Minibinder mutations and predicted binding to a probable 6-oxopurine nucleoside phosphorylase

Target, a probable 6-oxopurine nucleoside phosphorylase from Gammaproteobacteria: MPNKIAVIGGSGFYTMASANNAKALNPVNTPYGSVGGLIEYSMGGHNIVFLARHGGEHKLPPHKINYRANIYALKELGVSHIIAANAVGGIGERCGPGVLVIPDQLIDYTFGREGTFFDSFEDGMSHIDFTYPFEGRVRNALIQASAAFEKEFGSDKVVRNGVYACMQGPRLETAAEIKKLKNDGASLVGMTAMPEAALARELGIDYASICLVVNWAAGLSAGLITLEAINAELEGCVGKAEYLIGQSVNYF

Starting design, a 90-residue minibinder: SERRYQAFVVDVYVNMVDLKAEGLSKKEITDRLAKSYGVSKEAMKELVKAGLDFYEKGPTDFNKLFSKFRKVFKEHPGETPAYENFIMLI

This is the structural model for those sequences.
Amino acid sequence: MPNKIAVIGGSGFYTMASANNAKALNPVNTPYGSVGGLIEYSMGGHNIVFLARHGGEHKLPPHKINYRANIYALKELGVSHIIAANAVGGIGERCGPGVLVIPDQLIDYTFGREGTFFDSFEDGMSHIDFTYPFEGRVRNALIQASAAFEKEFGSDKVVRNGVYACMQGPRLETAAEIKKLKNDGASLVGMTAMPEAALARELGIDYASICLVVNWAAGLSAGLITLEAINAELEGCVGKAEYLIGQSVNYF
Amino acid sequence: SERRYQAFVVDVYVNMVDLKAEGLSKKEITDRLAKSYGVSKEAMKELVKAGLDFYEKGPTDFNKLFSKFRKVFKEHPGETPAYENFIMLI
């Protein structure tokens, strides 16, 4: 079976999918709910499914996203590889606005999210190994593609490792929370990598993230963190992420 | 920006395809989406017609959809804040 790739991200990535003569899919019904916002398209000889994580109108805040339904639906569509795109705040010195980061580690600070498919061990016990949550073919493809990315945008615009601290949201973090995250070893702060990464691993789907740094995290710069400023910075980062994704399909 | 416009169009389009698959009528889709995106019912009725016609005819060239939606907004210029203020993040 050919490798089927999904891209999970925000509505800013619709332009990548739509520019390749895409097709909207009907919603997929799953035991965990119905999943809409699906577009299928071709890129570099690969069949790719795009899924808008936050649903239509971006109505789902990070803690209300139905991650189980989303990941299950992609598995049912035959997806074996996921490229996740996440907007994040920067904490690490090299992780400033406009930089893309390909993280290699996670710390989960979320609570109350439906984080596993194993609601019972009646059908078999499972404790997935999660030591290296992003290790695999997707991350390797992104790393290989980053060489061309550096030539196009500069070596200061990509960072090839980092720790993603996943916070519950939807409020942004306090300056004291960001100091704590930095002390814990975090390079980035976001709200959408978990339980998504773990659920993908539970279904044997290879998963990695491209993090788009859209602001410095709270207390690390002067000025307000506003949705308009984040959205404006995201527009610049999406173009870079589209380039990186486009180059990465050469290495699948 | 053009990226923001195109993201808005695809978001509206995918949402109307989802609602149609759930069994909603064109009027129900129009009313729901007009409220959700802050667009008048008159303009949204035109957008829904264009989007569902695009879906049912089968071509997947989204440039045609962008052009059709652009024509509707030219006829309803007070509605352009809907896509100008569209949030693409997170």

The binder's first helix runs from target Glu235, Val238 and Glu242, across Tyr14 and Thr15, to Ala24, Pro27, Gly37 and Ile39. Its second helix meets target Glu57, its third and fourth lie by target residues 18 to 26, and its C-terminal loop reaches target Ser11, Gly12 and Ala87.

All structures and binding effects here come from computation, not experiment. Each design adds one binder mutation to the reference, the best design so far, which is initially the starting sequence.

The Ile90Leu change seems to do nothing to predicted binding. At the binder's C-terminus, isoleucine touches target Ala87 and hydrogen bonds through its backbone to His54. Leucine keeps Ala87 and trades the bond for contact with target Ile230 and Leu234, apparently an even exchange. Ile90 stays.

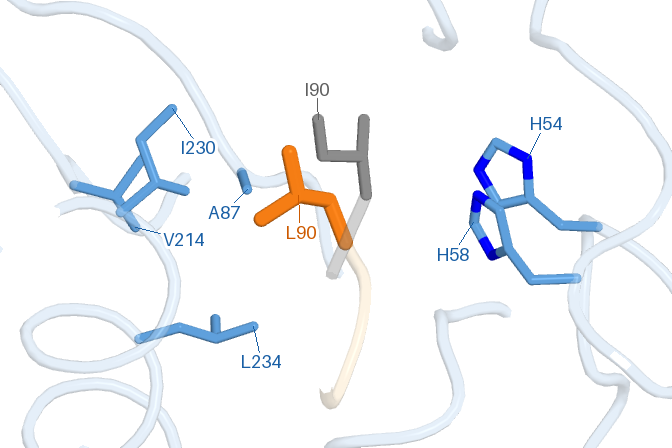
Ile90Leu, with the old side chain in gray, the new in orange and target residues, including His54, Ala87, Ile230 and Leu234, in blue. In every panel, a dashed line is a polar contact in that particular model; the text counts only contacts that most of the models share.

The Arg32Glu variant is scored, and the computed verdict is inconsequential. Neither side chain at this second-helix position holds a steady contact with the target, which may be why reversing the charge is tolerated. The reference is unchanged.

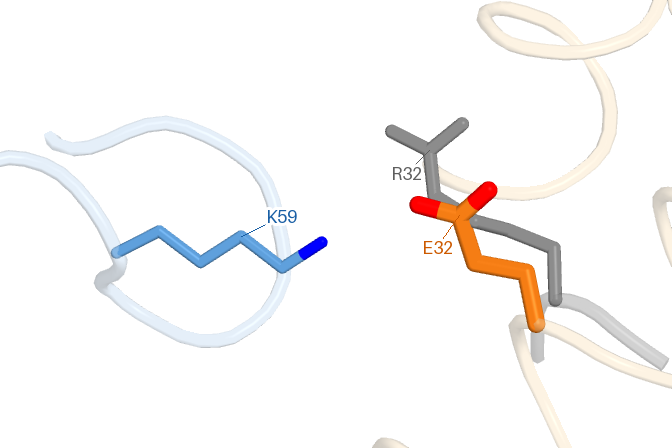
Arg32Glu, shown with target Lys59.

When introduced into this binder, Tyr37Leu is predicted to impair binding. Both residues rest against target Glu57 from the second helix, but with leucine, neighboring binder Ser36 no longer does. The aromatic ring may support this patch better, and Tyr37 is retained.

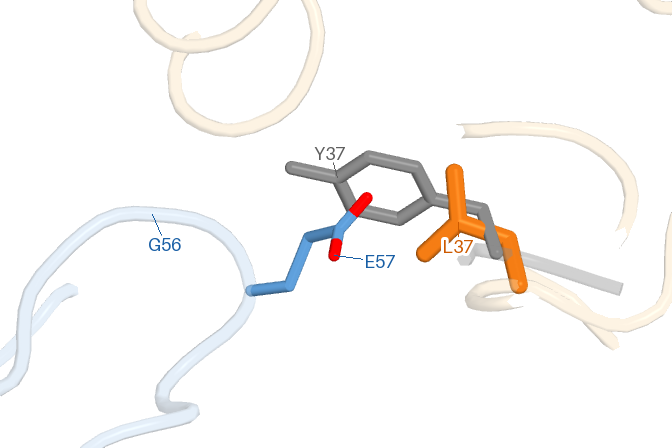
Tyr37Leu, shown with target Gly56 and Glu57.

With Arg32Leu on the binder, modelled affinity matches the reference. Leucine, like arginine, finds no lasting partner on the target. Binder Ile90 gains nonpolar contacts and Met88 loses a backbone hydrogen bond, with no net benefit, so the mutation is left out.

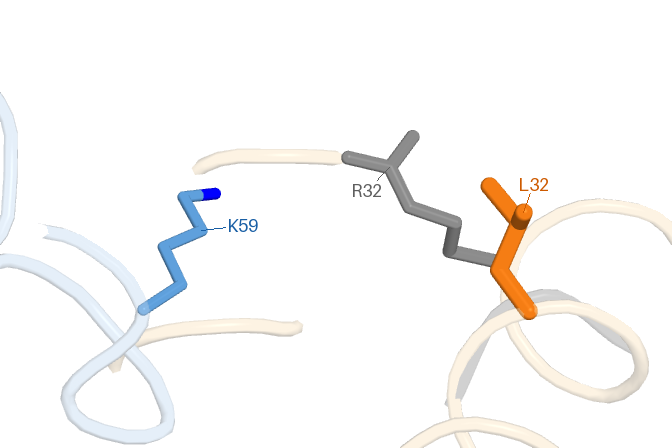
Arg32Leu, shown with target Lys59.

The Tyr37Pro change seems to hurt predicted binding and is dropped. Contact with target Glu57 disappears here, and binder Asp11 and Asn15 lose hydrogen bonds to target Tyr14 and Glu57, respectively. Like leucine, proline removes the aromatic ring, and it may also distort the helix.

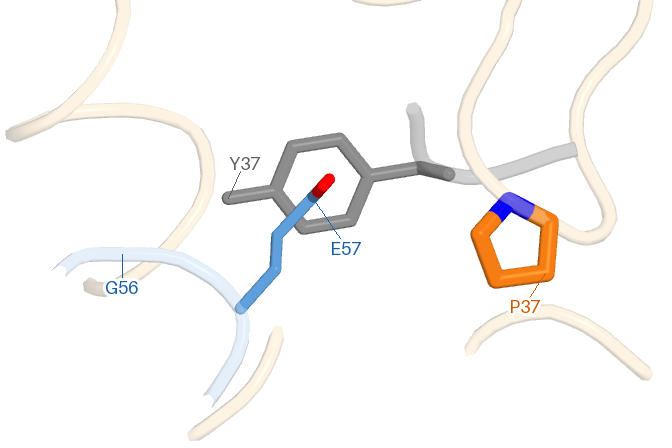
Tyr37Pro, shown with target Gly56 and Glu57.

For the Arg32Lys variant, the computed verdict is neutral, and the reference stands. Lysine keeps the charge and likewise makes no steady target contact. In this background, position 32 appears indifferent to positive, negative or nonpolar side chains.

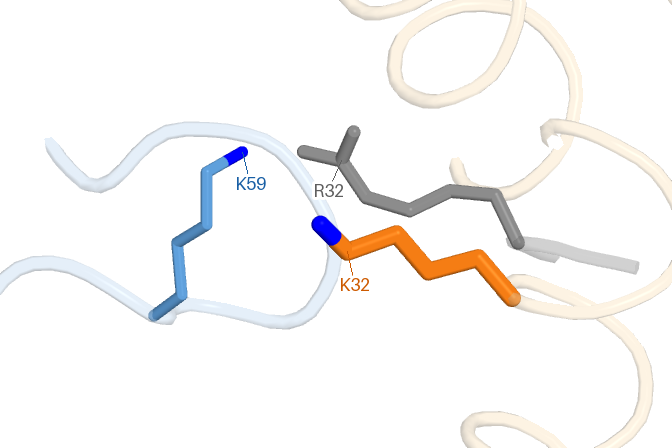
Arg32Lys, shown with target Lys59.

Introduced into the first helix, Ala7Phe impairs modelled binding and is discarded. Alanine only grazes target Ser11, Tyr14 and Thr15. Phenylalanine reaches target Gly12, but binder Phe86 loses target Ser11, and binder Asn15 and Tyr37 lose interactions with target Glu57. The ring probably needs more room than this spot offers, shifting the binder.

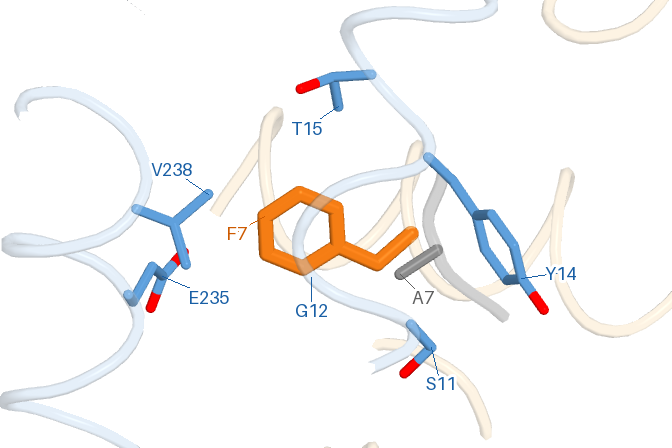
Ala7Phe, shown with target residues including Ser11, Gly12, Tyr14 and Thr15.

With Asp18Asn on the binder, predicted affinity increases relative to the reference. In the first helix, aspartate touches target Pro27 and Gly36 and hydrogen bonds to the Gly37 backbone, whereas asparagine keeps only Pro27. These local contacts do not explain the gain. A neutral amide may be easier to bury against these uncharged residues. Among the shifts elsewhere, binder Asp11 gains a salt bridge to target Lys59 while binder Arg4 loses one to target Glu235. This design becomes the reference.

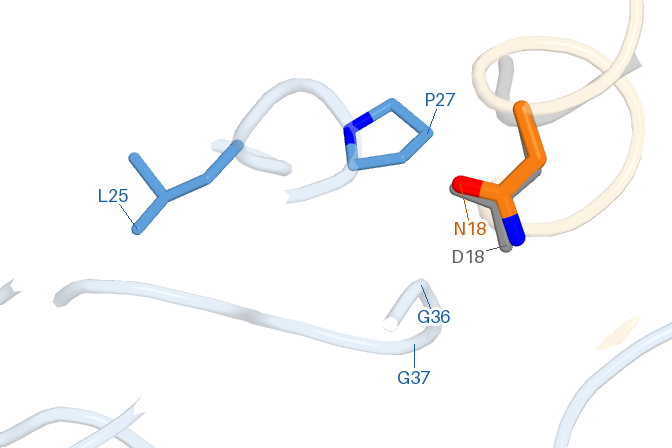
Asp18Asn, shown with target Leu25, Pro27, Gly36 and Gly37.

The Val17Thr change seems to leave computed binding where it is. Valine in the first helix sits against target Ala24, which the similarly shaped but more polar threonine only brushes. That contact appears to matter little, and Val17 stays.

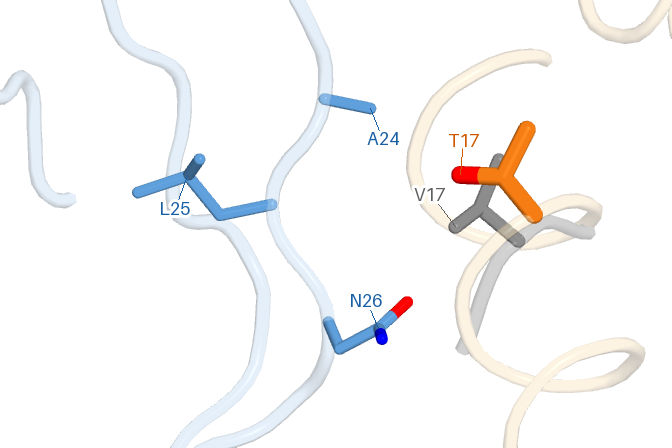
Val17Thr, shown with target Ala24, Leu25 and Asn26.

The Leu33Lys variant is scored, and the predicted effect is detrimental. Leucine in the second helix scarcely reaches target Glu57, while lysine forms a salt bridge with it. However, binder Ser36 no longer nestles against that glutamate, and binder Arg3 loses target Val238. The new charge pair may not repay the disturbed packing, and Leu33 is kept.

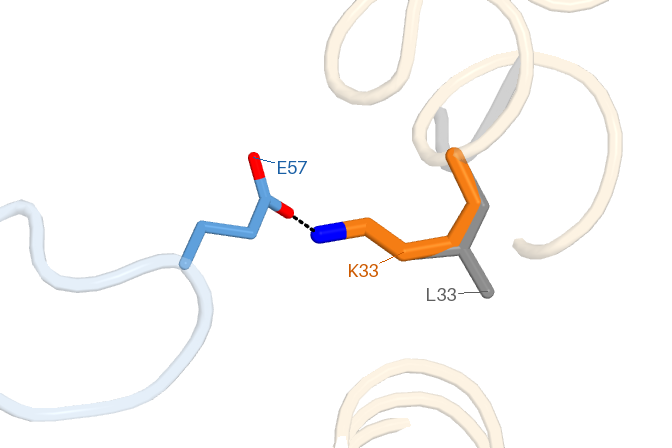
Leu33Lys, shown with target Glu57.

When introduced into the C-terminal loop, Met88Ser is expected to weaken binding. Methionine lies against target Gly12, Leu234 and Glu235, while serine offers just a hydrogen bond to the Gly12 backbone. That seems a poor substitute for a long nonpolar side chain, and the mutation is rejected.

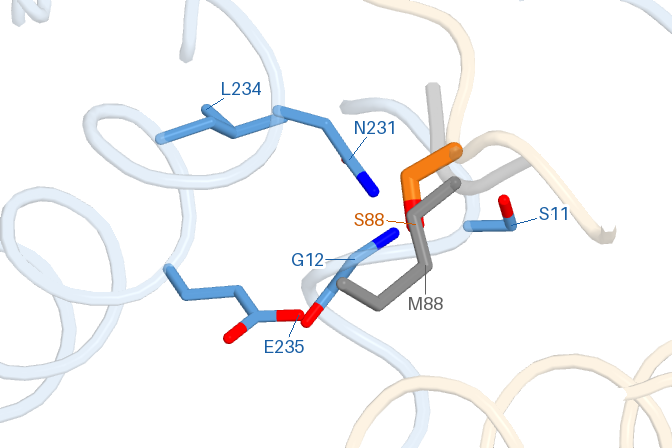
Met88Ser, shown with target residues including Gly12, Leu234 and Glu235.

With Met88Tyr on the binder, modelled affinity falls below the reference. Tyrosine keeps methionine's partners and adds hydrogen bonds to target Glu235 and, through its backbone, Asn231. Farther away, binder Val17 loses target Ala24 and binder Ser36 loses target Glu57. Together with serine, this suggests that the site prefers a flexible, nonpolar side chain to extra hydrogen bonds. Met88 remains.

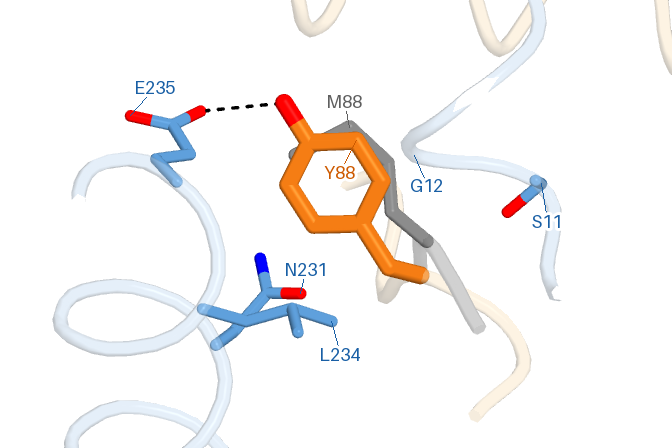
Met88Tyr, shown with target residues including Gly12, Asn231, Leu234 and Glu235.

The Val14Asn change seems to hurt predicted binding severely and is discarded. From the first helix, valine fits against target Gly37 and Ile39. Asparagine keeps Gly37 and hydrogen bonds to target Tyr14 but loses Ile39, and binder Val17 and Ala21 lose their contacts with target Ala24 and Pro27. A polar amide in this hydrophobic spot probably loosens that whole stretch of helix.

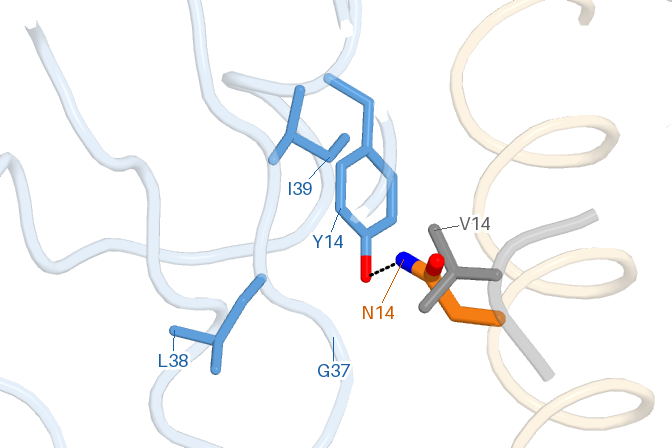
Val14Asn, shown with target Tyr14, Gly37, Leu38 and Ile39.

For the Tyr55Trp variant, the computed verdict is beneficial. Tyrosine in the third helix hydrogen bonds to target Asn26. Tryptophan spreads over target Lys23, Ala24 and Asn26 and bonds to the Ala24 backbone, so the larger ring plausibly helps by covering more of this loop. Elsewhere, binder Arg32 now touches target Glu57. The mutation joins Asp18Asn in the reference.

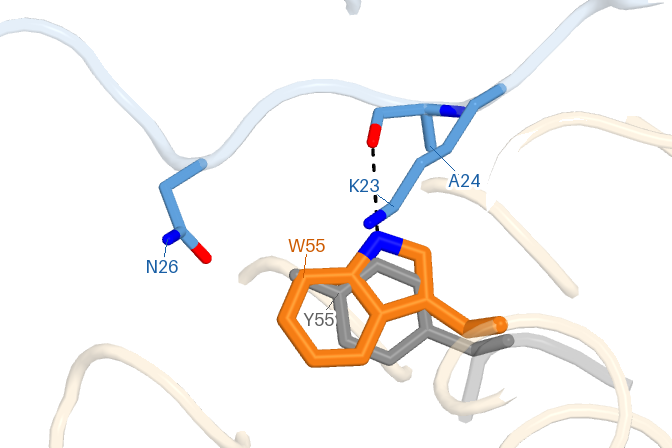
Tyr55Trp, shown with target Lys23, Ala24 and Asn26.

When introduced into this binder, Leu89Thr has no clear effect on predicted binding. Both residues tie the C-terminal loop to target Ser11 and Gly12 through backbone hydrogen bonds, and both touch His54. Threonine adds bonds to target Ser11 but loses Lys59. The backbone may do most of the work here, and Leu89 stays.

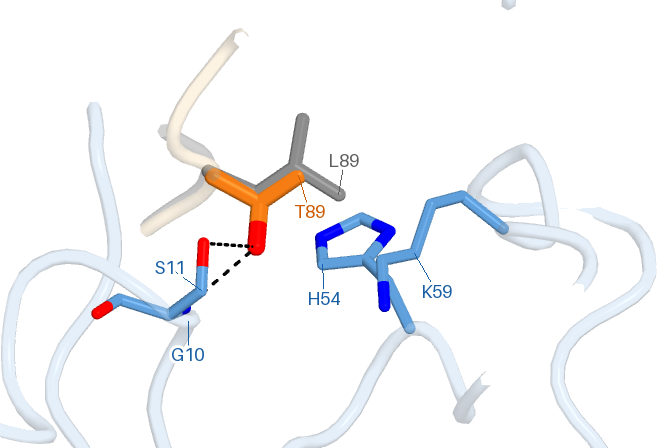
Leu89Thr, shown with target Gly10, Ser11, His54 and Lys59.

With Gln6Ile on the binder, predicted affinity rises above the reference. Glutamine in the first helix contacts target Thr15, while isoleucine lies against both Tyr14 and Thr15. Binder Ala7 also settles against target Ser11. The added nonpolar contact appears to outweigh hydrogen bonds lost by binder Arg3, Asp11 and Tyr13, and the mutation is kept.

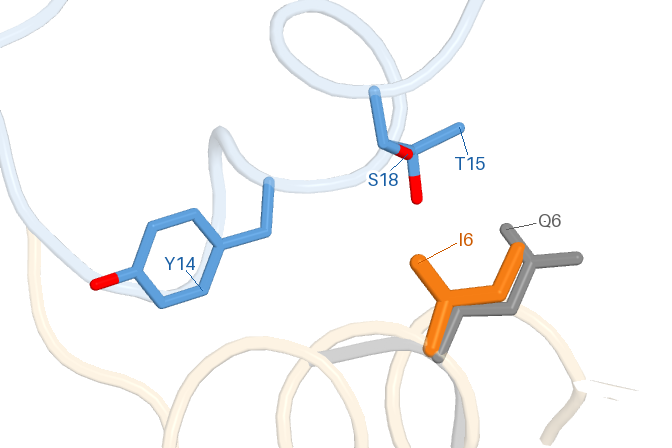
Gln6Ile, shown with target Tyr14, Thr15 and Ser18.

The best design overall combines Gln6Ile, Asp18Asn and Tyr55Trp. It is predicted to bind far better than the starting design, and its interface is modelled with confidence.

Final sequence: SERRYIAFVVDVYVNMVNLKAEGLSKKEITDRLAKSYGVSKEAMKELVKAGLDFWEKGPTDFNKLFSKFRKVFKEHPGETPAYENFIMLI

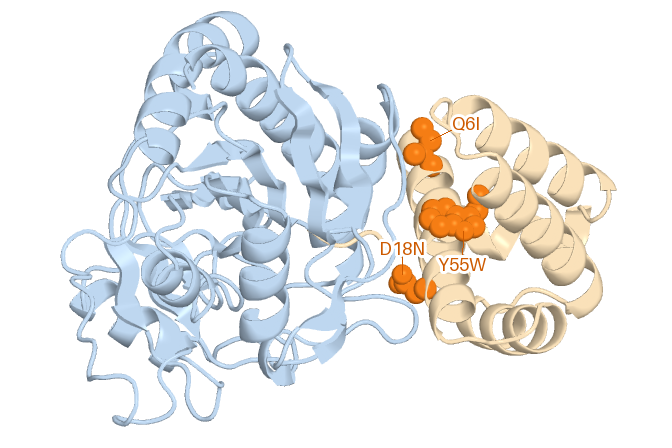
The final complex, with the target in pale blue, the binder in pale orange and the side chains changed by Gln6Ile, Asp18Asn and Tyr55Trp as orange spheres.

The predictions favor a first helix with a closely fitting, largely nonpolar face: isoleucine at 6 against target Tyr14 and Thr15, a small residue at 7, neutral asparagine at 18 by target Pro27 and, especially, valine at 14 against target Gly37 and Ile39. They also favor a broad aromatic ring at binder position 55 over target Ala24 and Asn26, tyrosine at binder position 37, and methionine at 88 between target Gly12 and Leu234. Binder positions 17, 89 and 90 tolerate the replacements tried. So does 32, although it is varied only in the starting background, and its arginine forms a salt bridge with target Glu57 in the final model.

The predictions disfavor bulk at binder position 7, a polar amide at 14, lysine at 33, leucine or proline at 37, and serine or tyrosine at 88. On this target, a new hydrogen bond or salt bridge is not expected to help when it costs existing packing.